# Reading a nanobody interface one round at a time

The surface this nanobody covers is mostly one helix, where a cluster of glutamates lies beside hydrophobic side chains. It belongs to the target, a polymerase beta nucleotidyltransferase domain-containing protein from Chlorobiaceae.

Target sequence: METKQNVDQQVRDVLRAHSGITLAILFGSMADGTAGPESDLDLAVYAGRPITAEEKIQLIEELALQIGRPVDLVDMKTAGLPVMEQIFAKGRRIIGSNSLSAALLTRYQIDRADFLPIRQRVLEERRRRWIGA

Starting nanobody: EVQVVESGGGLVQPGGSLRLSCAASGFPSGISLRAMGWYRQAPGNQHERVALINYNDGPYYPDSVKGRFTISRDNAKNTGYLQMNSLKSEDTAVYYCAATTFDGRVTLYWGQGTQVTVSS

Computed backbone of the complex, before any changes:
């Protein structure tokens, strides 16, 4: 059974060969501590541009070979609001700067405000606290 | 059903060489081998990836084997190879091949392993 630190380092090792990936966030059951032996690895990545289908397949293959689990890879450049909410609410950052993460969170908060109807300030406060942790 | 089978392990003197093979078979129509990797595990240790070759990129090696190990593949035969030269006692381990396919999703397959023992 792998620890949180072991999985994080395995992901970093794969991403070292993919310098175009400047932010990566582990989310889902592996991030919130509910993962079982058969749980997928859920990873969000950002390259500053949309990742091509072939790039995504190759990255999934490398992660799956390293981790030994099925992998669900999300491109943060093209992801929809519901999955971005999951990433920022419960994700754990593996690589990337605080400033880049904050910039993407800010962009997400703007997009959510423009698209979704009325929001409570409590939700935005919880997201800010998540980013600060 | 896709199967991955390693072969070529054995006992060798320090400084010697071995060539491992990884044969993949049982592909559904239109599905082919994509990425391959070689891994090793000595007793009491975690798995170490010693070589990776991607569909369009690679190969990759950790420093512990770089310059001594060479991964290659023959796509016509769906077979990968690991040439291991200048073997050291530290290379003693069970060696595993892993491979992927893609048919709407990535699927990972592991072999059962082949023993490599480097001893005088």
């Amino acid at each position: 059974m792998e620890t949180k630190q072991n999985v994080d380092q395995q992901v970093r090792d794969v991403l070292r060969a993919h310098s175009g990936i400047t932010l990566a966030i582990l989310f889902g059951s592996m991030a919130d501590g509910t993962a079982g032996p058969e749980s997928d690895l859920d990873l969000a990545v950002y390259a500053g541009r949309p990742i091509t289908a072939e790039e995504k397949i190759q990255l999934i293959e490398e992660l799956a070979l390293q981790i030994g689990r099925p992998v669900d890879l999300v491109d943060m450049k093209t992801a929809g609001l519901p999955v971005m909410e999951q990433i920022f609410a419960k994700g754990r950052r593996i690589i990337g700067s605080n400033s880049l993460s904050a910039a993407l969170l800010t962009r997400y908060q703007i997009d959510r405000a423009d698209f979704l109807p009325i929001r409570q300030r409590v939700l935005e406060e919880r997201r800010r606290r998540w980013i600060g942790a | 059903e896709v199967q991955v089978v390693e072969s070529g392990g054995g006992l060798v003197q320090p400084g010697g060489s071995l060539r491992l093979s990884c044969a993949a078979s049982g592909f559904p129509s239109g599905i082919s081998l994509r990425a391959m990797g070689w891994y090793r595990q000595a007793p009491g240790n975690q798995h170490e990836r010693v070589a990776l070759i991607n569909y369009n990129d690679g190969p990759y090696y950790p420093d512990s084997v770089k310059g001594r190990f060479t991964i290659s593949r023959d796509n016509a035969k769906n077979t990968g190879y690991l040439q291991m030269n200048s073997l050291k006692s530290e290379d003693t381990a069970v060696y595993y091949c892993a491979a992927t396919t893609f048919d709407g999703r990535v699927t990972l397959y592991w072999g059962q392993g082949t023993q490599v023992t480097v001893s005088s």

Every structure and binding outcome here is predicted from a model, not measured. Each round mutates the parent sequence, meaning the best design so far. Numbering is sequential along each chain and follows no antibody scheme.

## Round 1: A98D

Problem: Binder A98 in CDR3 grazes target L65. Does A98D leave predicted binding unchanged?

Solution: No, it goes down. A charge beside leucine is probably costly to bury.

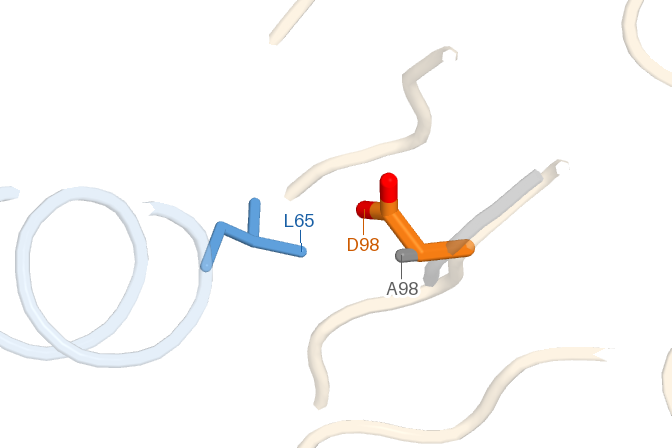
A98D overlaid on the parent pose near target L65, with the old side chain gray, the new orange and target residues blue. Only one of the repeated predictions is pictured each time, with dashes for its possible hydrogen bonds; the text follows the consensus of the predictions, so the two can differ.

## Round 2: A35R, Y60F, F102N, L108W

Problem: Binder A35 rests on target E61, Y60 skims A17, F102 meets I57, and L108 covers A64, L65 and G68. Briefly, what do A35R, Y60F, F102N and L108W do to predicted binding?

Solution: They impair it. The model cannot place this variant reliably; crowding by arginine or tryptophan is one possible cause.

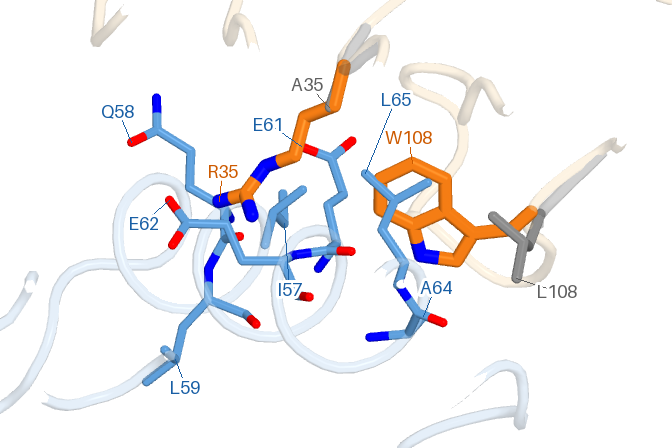
L108W and A35R on the parent pose, near target E61, A64 and L65.

## Round 3: A35G, N56D, Y60L, D103N

Problem: Binder A35 touches target E61, N56 hydrogen-bonds to E54, Y60 brushes A17, and D103 has no lasting contact. Would binding be better or worse after A35G, N56D, Y60L and D103N?

Solution: Worse, the model predicts. Aspartate may repel target E54, though that mutation is not isolated.

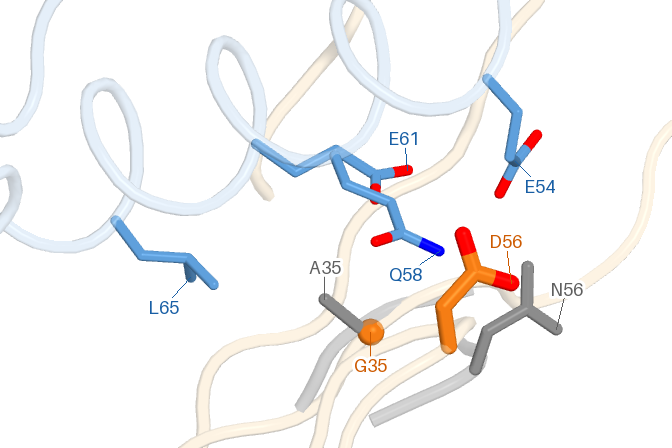
A35G and N56D on the parent pose, near target E54 and E61.

## Round 4: T100Y

Problem: Binder T100 in CDR3 hydrogen-bonds to target E61 and lies against E61 and L65. With T100Y, would the binder hold on more firmly?

Solution: No, a looser hold is predicted. Tyrosine is probably too large for threonine's place.

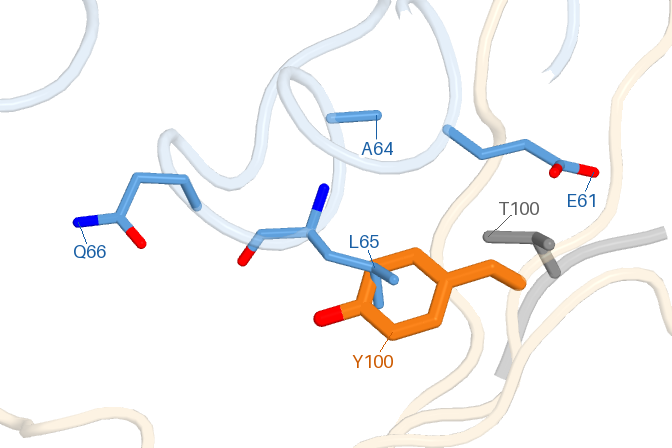
T100Y on the parent pose, near target E61 and L65.

## Round 5: F102W

Problem: Binder F102 in CDR3 leans on target I57. Compare F102W with the parent sequence: which is predicted to bind more tightly?

Solution: Neither; they look equivalent, so the starting sequence remains the parent. Tryptophan also contacts target I57, suggesting that either ring serves.

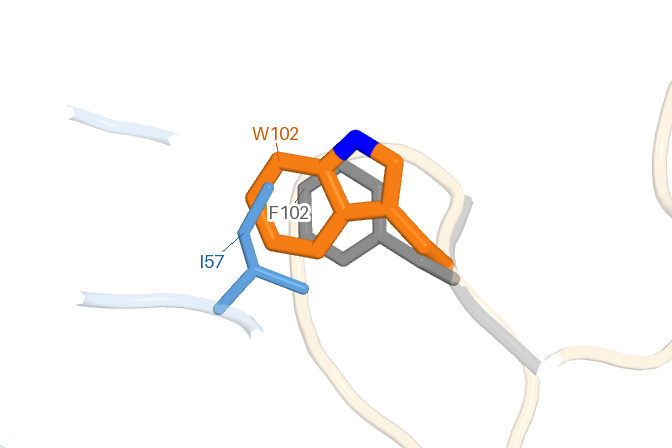
F102W beside target I57.

## Round 6: A35K, L52D, N56H, F102M

Problem: Binder A35, L52 and F102 touch target E61, E62 and I57 respectively, while binder N56 hydrogen-bonds to target E54. Do A35K, L52D, N56H and F102M leave binding unchanged?

Solution: No, predicted binding falls. Without a dependable pose, repulsion between the new aspartate and target E62 is only a guess.

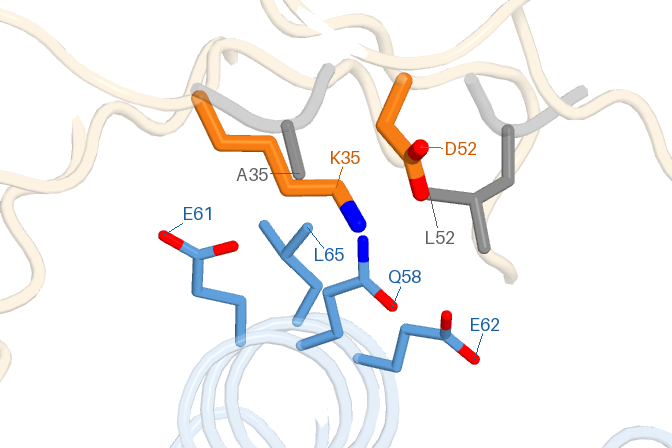
A35K and L52D near target E61 and E62.

## Round 7: Y60I

Problem: Binder Y60 in CDR2 only just reaches target A17. In short, how does Y60I affect predicted binding?

Solution: It improves it, and this variant becomes the parent sequence. The contacts do not explain why: isoleucine has no consistent target partner, and binder D57 now sits near the like-charged target E62.

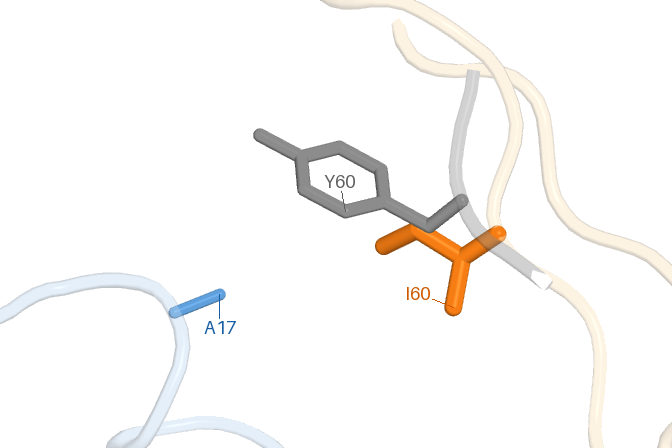
Y60I near target A17.

## Round 8: A98D

Problem: In the new parent sequence, binder A98 still grazes target L65. Would binding be better or worse after A98D here?

Solution: Far worse, by prediction. Again, a carboxylate seems ill suited to this hydrophobic spot.

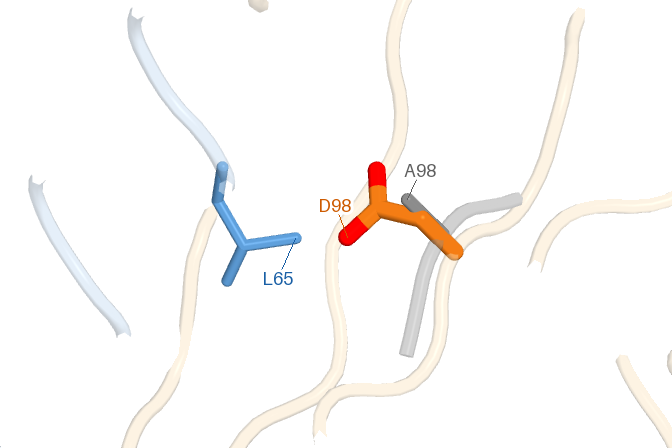
A98D on the parent pose, near target L65.

## Round 9: D57G, I60L, F102Y, L108V

Problem: Binder D57 hydrogen-bonds to target Q58 near E62, and binder I60 lacks a steady partner. In CDR3, F102 meets target I57, and L108 covers target L65 and G68. With D57G, I60L, F102Y and L108V, would the hold be firmer?

Solution: Yes, it is predicted to be, and all four mutations carry forward. Binder G57 makes no lasting contact, L60 brushes target E62, Y102 keeps target I57, and V108 skims target A64. Binder L52 regains packing against target E62. Removing an acid near that glutamate plausibly helps, but no single mutation can be credited.

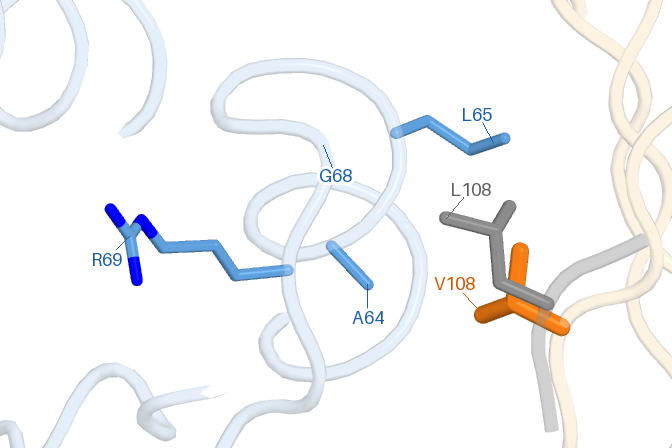
L108V near target A64, L65 and G68.

## Round 10: A98W

Problem: Binder A98 lightly contacts target L65. Which should bind more tightly in the model, A98W or the parent sequence?

Solution: The parent sequence, by far. Since both aspartate and hydrophobic tryptophan lose here, space is probably limited.

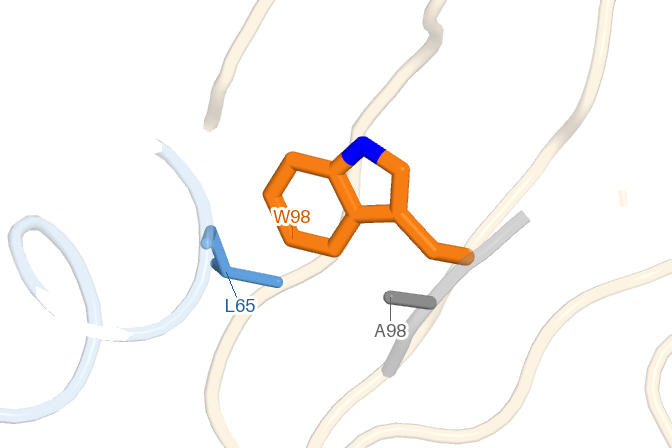
A98W beside target L65.

## Round 11: R34L, Y55E, N56D, T100S

Problem: Binder R34 in CDR1 forms salt bridges with target E54 and E61. Binder N56 and T100 hydrogen-bond to those respective glutamates, and Y55 brushes the first. Do R34L, Y55E, N56D and T100S leave binding unchanged?

Solution: No, predicted binding drops sharply. Losing a positive charge while adding two acids likely suits this acidic helix poorly.

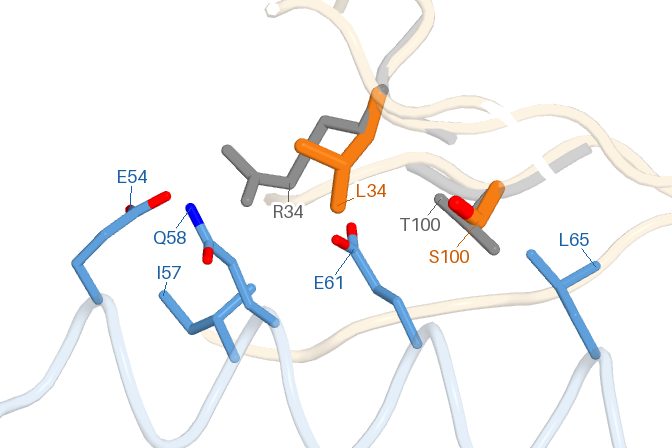
R34L and T100S on the parent pose, near target E54, E61 and L65.

## Round 12: T100R

Problem: Binder T100 hydrogen-bonds to target E61 and touches L65. Briefly, what does T100R do to predicted binding?

Solution: It impairs it greatly. Arginine complements glutamate in charge but, like tyrosine, probably does not fit.

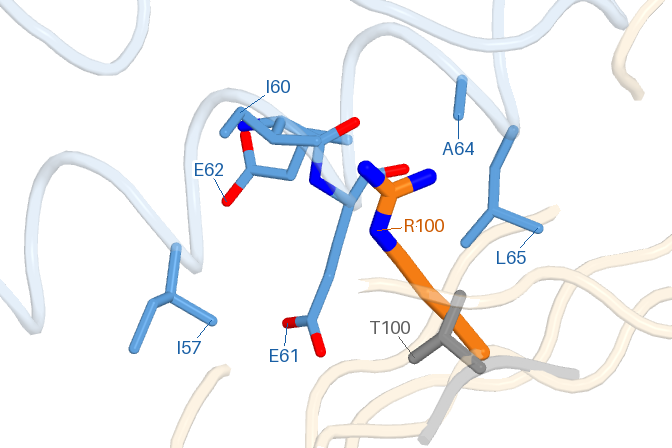
T100R on the parent pose, near target E61, E62 and L65.

## Round 13: N54H, Y55N, N56S, T100I

Problem: Binder N54, N56 and T100 hydrogen-bond to target E62, E54 and E61 respectively, and binder Y55 grazes target E54. Would binding be better or worse after N54H, Y55N, N56S and T100I?

Solution: Much worse, the model suggests, with no trustworthy pose. Disrupted hydrogen bonding may contribute, as isoleucine lacks threonine's hydroxyl.

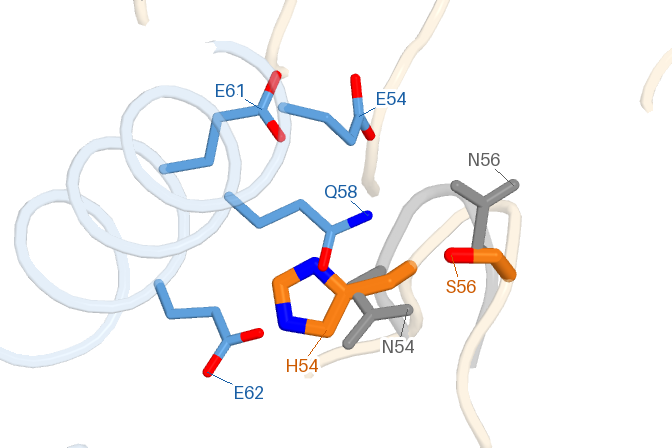
N54H and N56S on the parent pose, near target E54 and E62.

## Round 14: R34G, G37Y, L52Y, Y102I

Problem: Binder R34 pairs with target E54 and E61, G37 skims L65, L52 covers E62 and L65, and Y102 meets I57. With R34G, G37Y, L52Y and Y102I, would the hold be firmer?

Solution: No, it is predicted to be far weaker. Lost salt bridges and crowding around target L65 are both plausible causes.

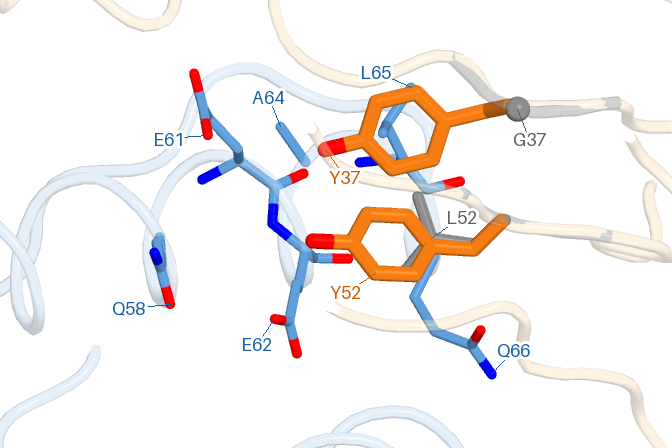
L52Y and G37Y on the parent pose, near target E62 and L65.

## Round 15: Y55V

Problem: Binder Y55 in CDR2 makes glancing contact with target E54. Compare Y55V with the parent sequence: which is predicted to bind more tightly?

Solution: Y55V, by a wide margin, and it becomes the parent sequence. Valine settles against target Q58, while binder R34, L52 and L60 gain packing against target I57, Q66 and D13 respectively. The compact hydrophobic side chain may let the whole binder seat more closely.

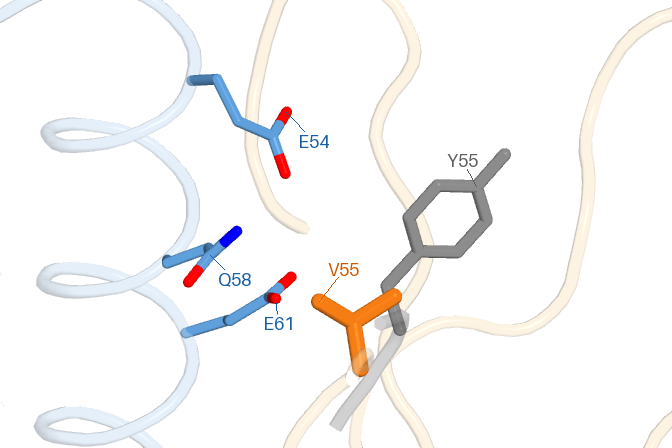
Y55V near target E54, Q58 and E61.

## Round 16: T100N

Problem: Binder T100 still hydrogen-bonds to target E61 and rests against E61 and L65. Does T100N leave binding unchanged?

Solution: No, predicted binding goes down. Asparagine stays against target E61 and bonds to its backbone, but loses L65. Binder R34 and A35 also lose packing against target I57 and E61 respectively. Threonine's hydroxyl and methyl probably suit this boundary between polar and hydrophobic surface.

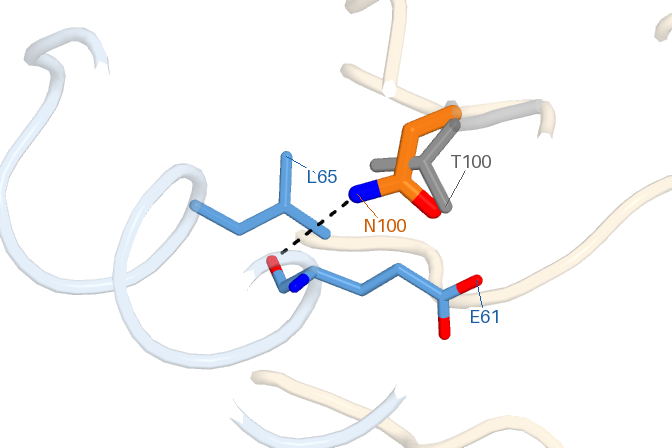
T100N beside target E61 and L65.

## Round 17: V55R, L60Y, Y102F, V108I

Problem: Binder V55 contacts target Q58, L60 covers D13 and V14, Y102 meets I57, and V108 brushes A64 and L65. In short, how do V55R, L60Y, Y102F and V108I affect predicted binding?

Solution: They impair it severely. Binder R55 forms a salt bridge with target E54, Y60 lies against A17 and E62, F102 keeps I57, and I108 meets A64. These contacts may not repay the packing given up at binder positions 55 and 60.

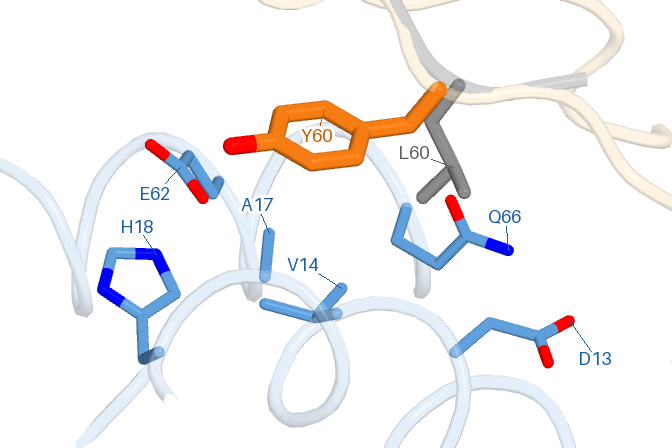
L60Y near target D13, V14, A17 and E62.

## The resulting design

The best design is the round 15 variant, predicted to bind far better than the start. It carries Y55V, D57G, Y60L, F102Y and L108V.

Final sequence: EVQVVESGGGLVQPGGSLRLSCAASGFPSGISLRAMGWYRQAPGNQHERVALINVNGGPLYPDSVKGRFTISRDNAKNTGYLQMNSLKSEDTAVYYCAATTYDGRVTVYWGQGTQVTVSS

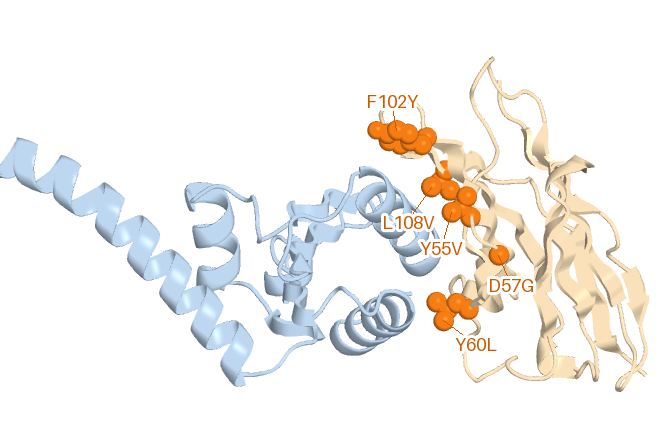
The final complex, with the target pale blue, the binder pale orange and side chains that differ from the start as orange spheres.

## What this target wants

The predictions favor a binder built around target E61 and L65. Binder T100 touches both and outranks each single replacement tried, with small A35 and A98 alongside. Binder R34 supplies positive charge to target E54 and E61, although it is only mutated in combinations.

Around this core, the predictions favor compact, hydrophobic binder V55 against target Q58 and an aromatic ring at binder position 102 against target I57. Aliphatic side chains fill out the modelled interface: binder L52 on target E62, L65 and Q66, binder L60 on target D13 and V14, and binder V106 on target I60. Binder N54 also touches target E62, while framework Y39 and R49 hydrogen-bond to the target's L65 backbone and Q66 respectively.

The predictions argue against bulk at binder positions 98 and 100 and against an acid at 98. More tentatively, they disfavor removing binder R34 or placing acids in CDR2 opposite the target's glutamates.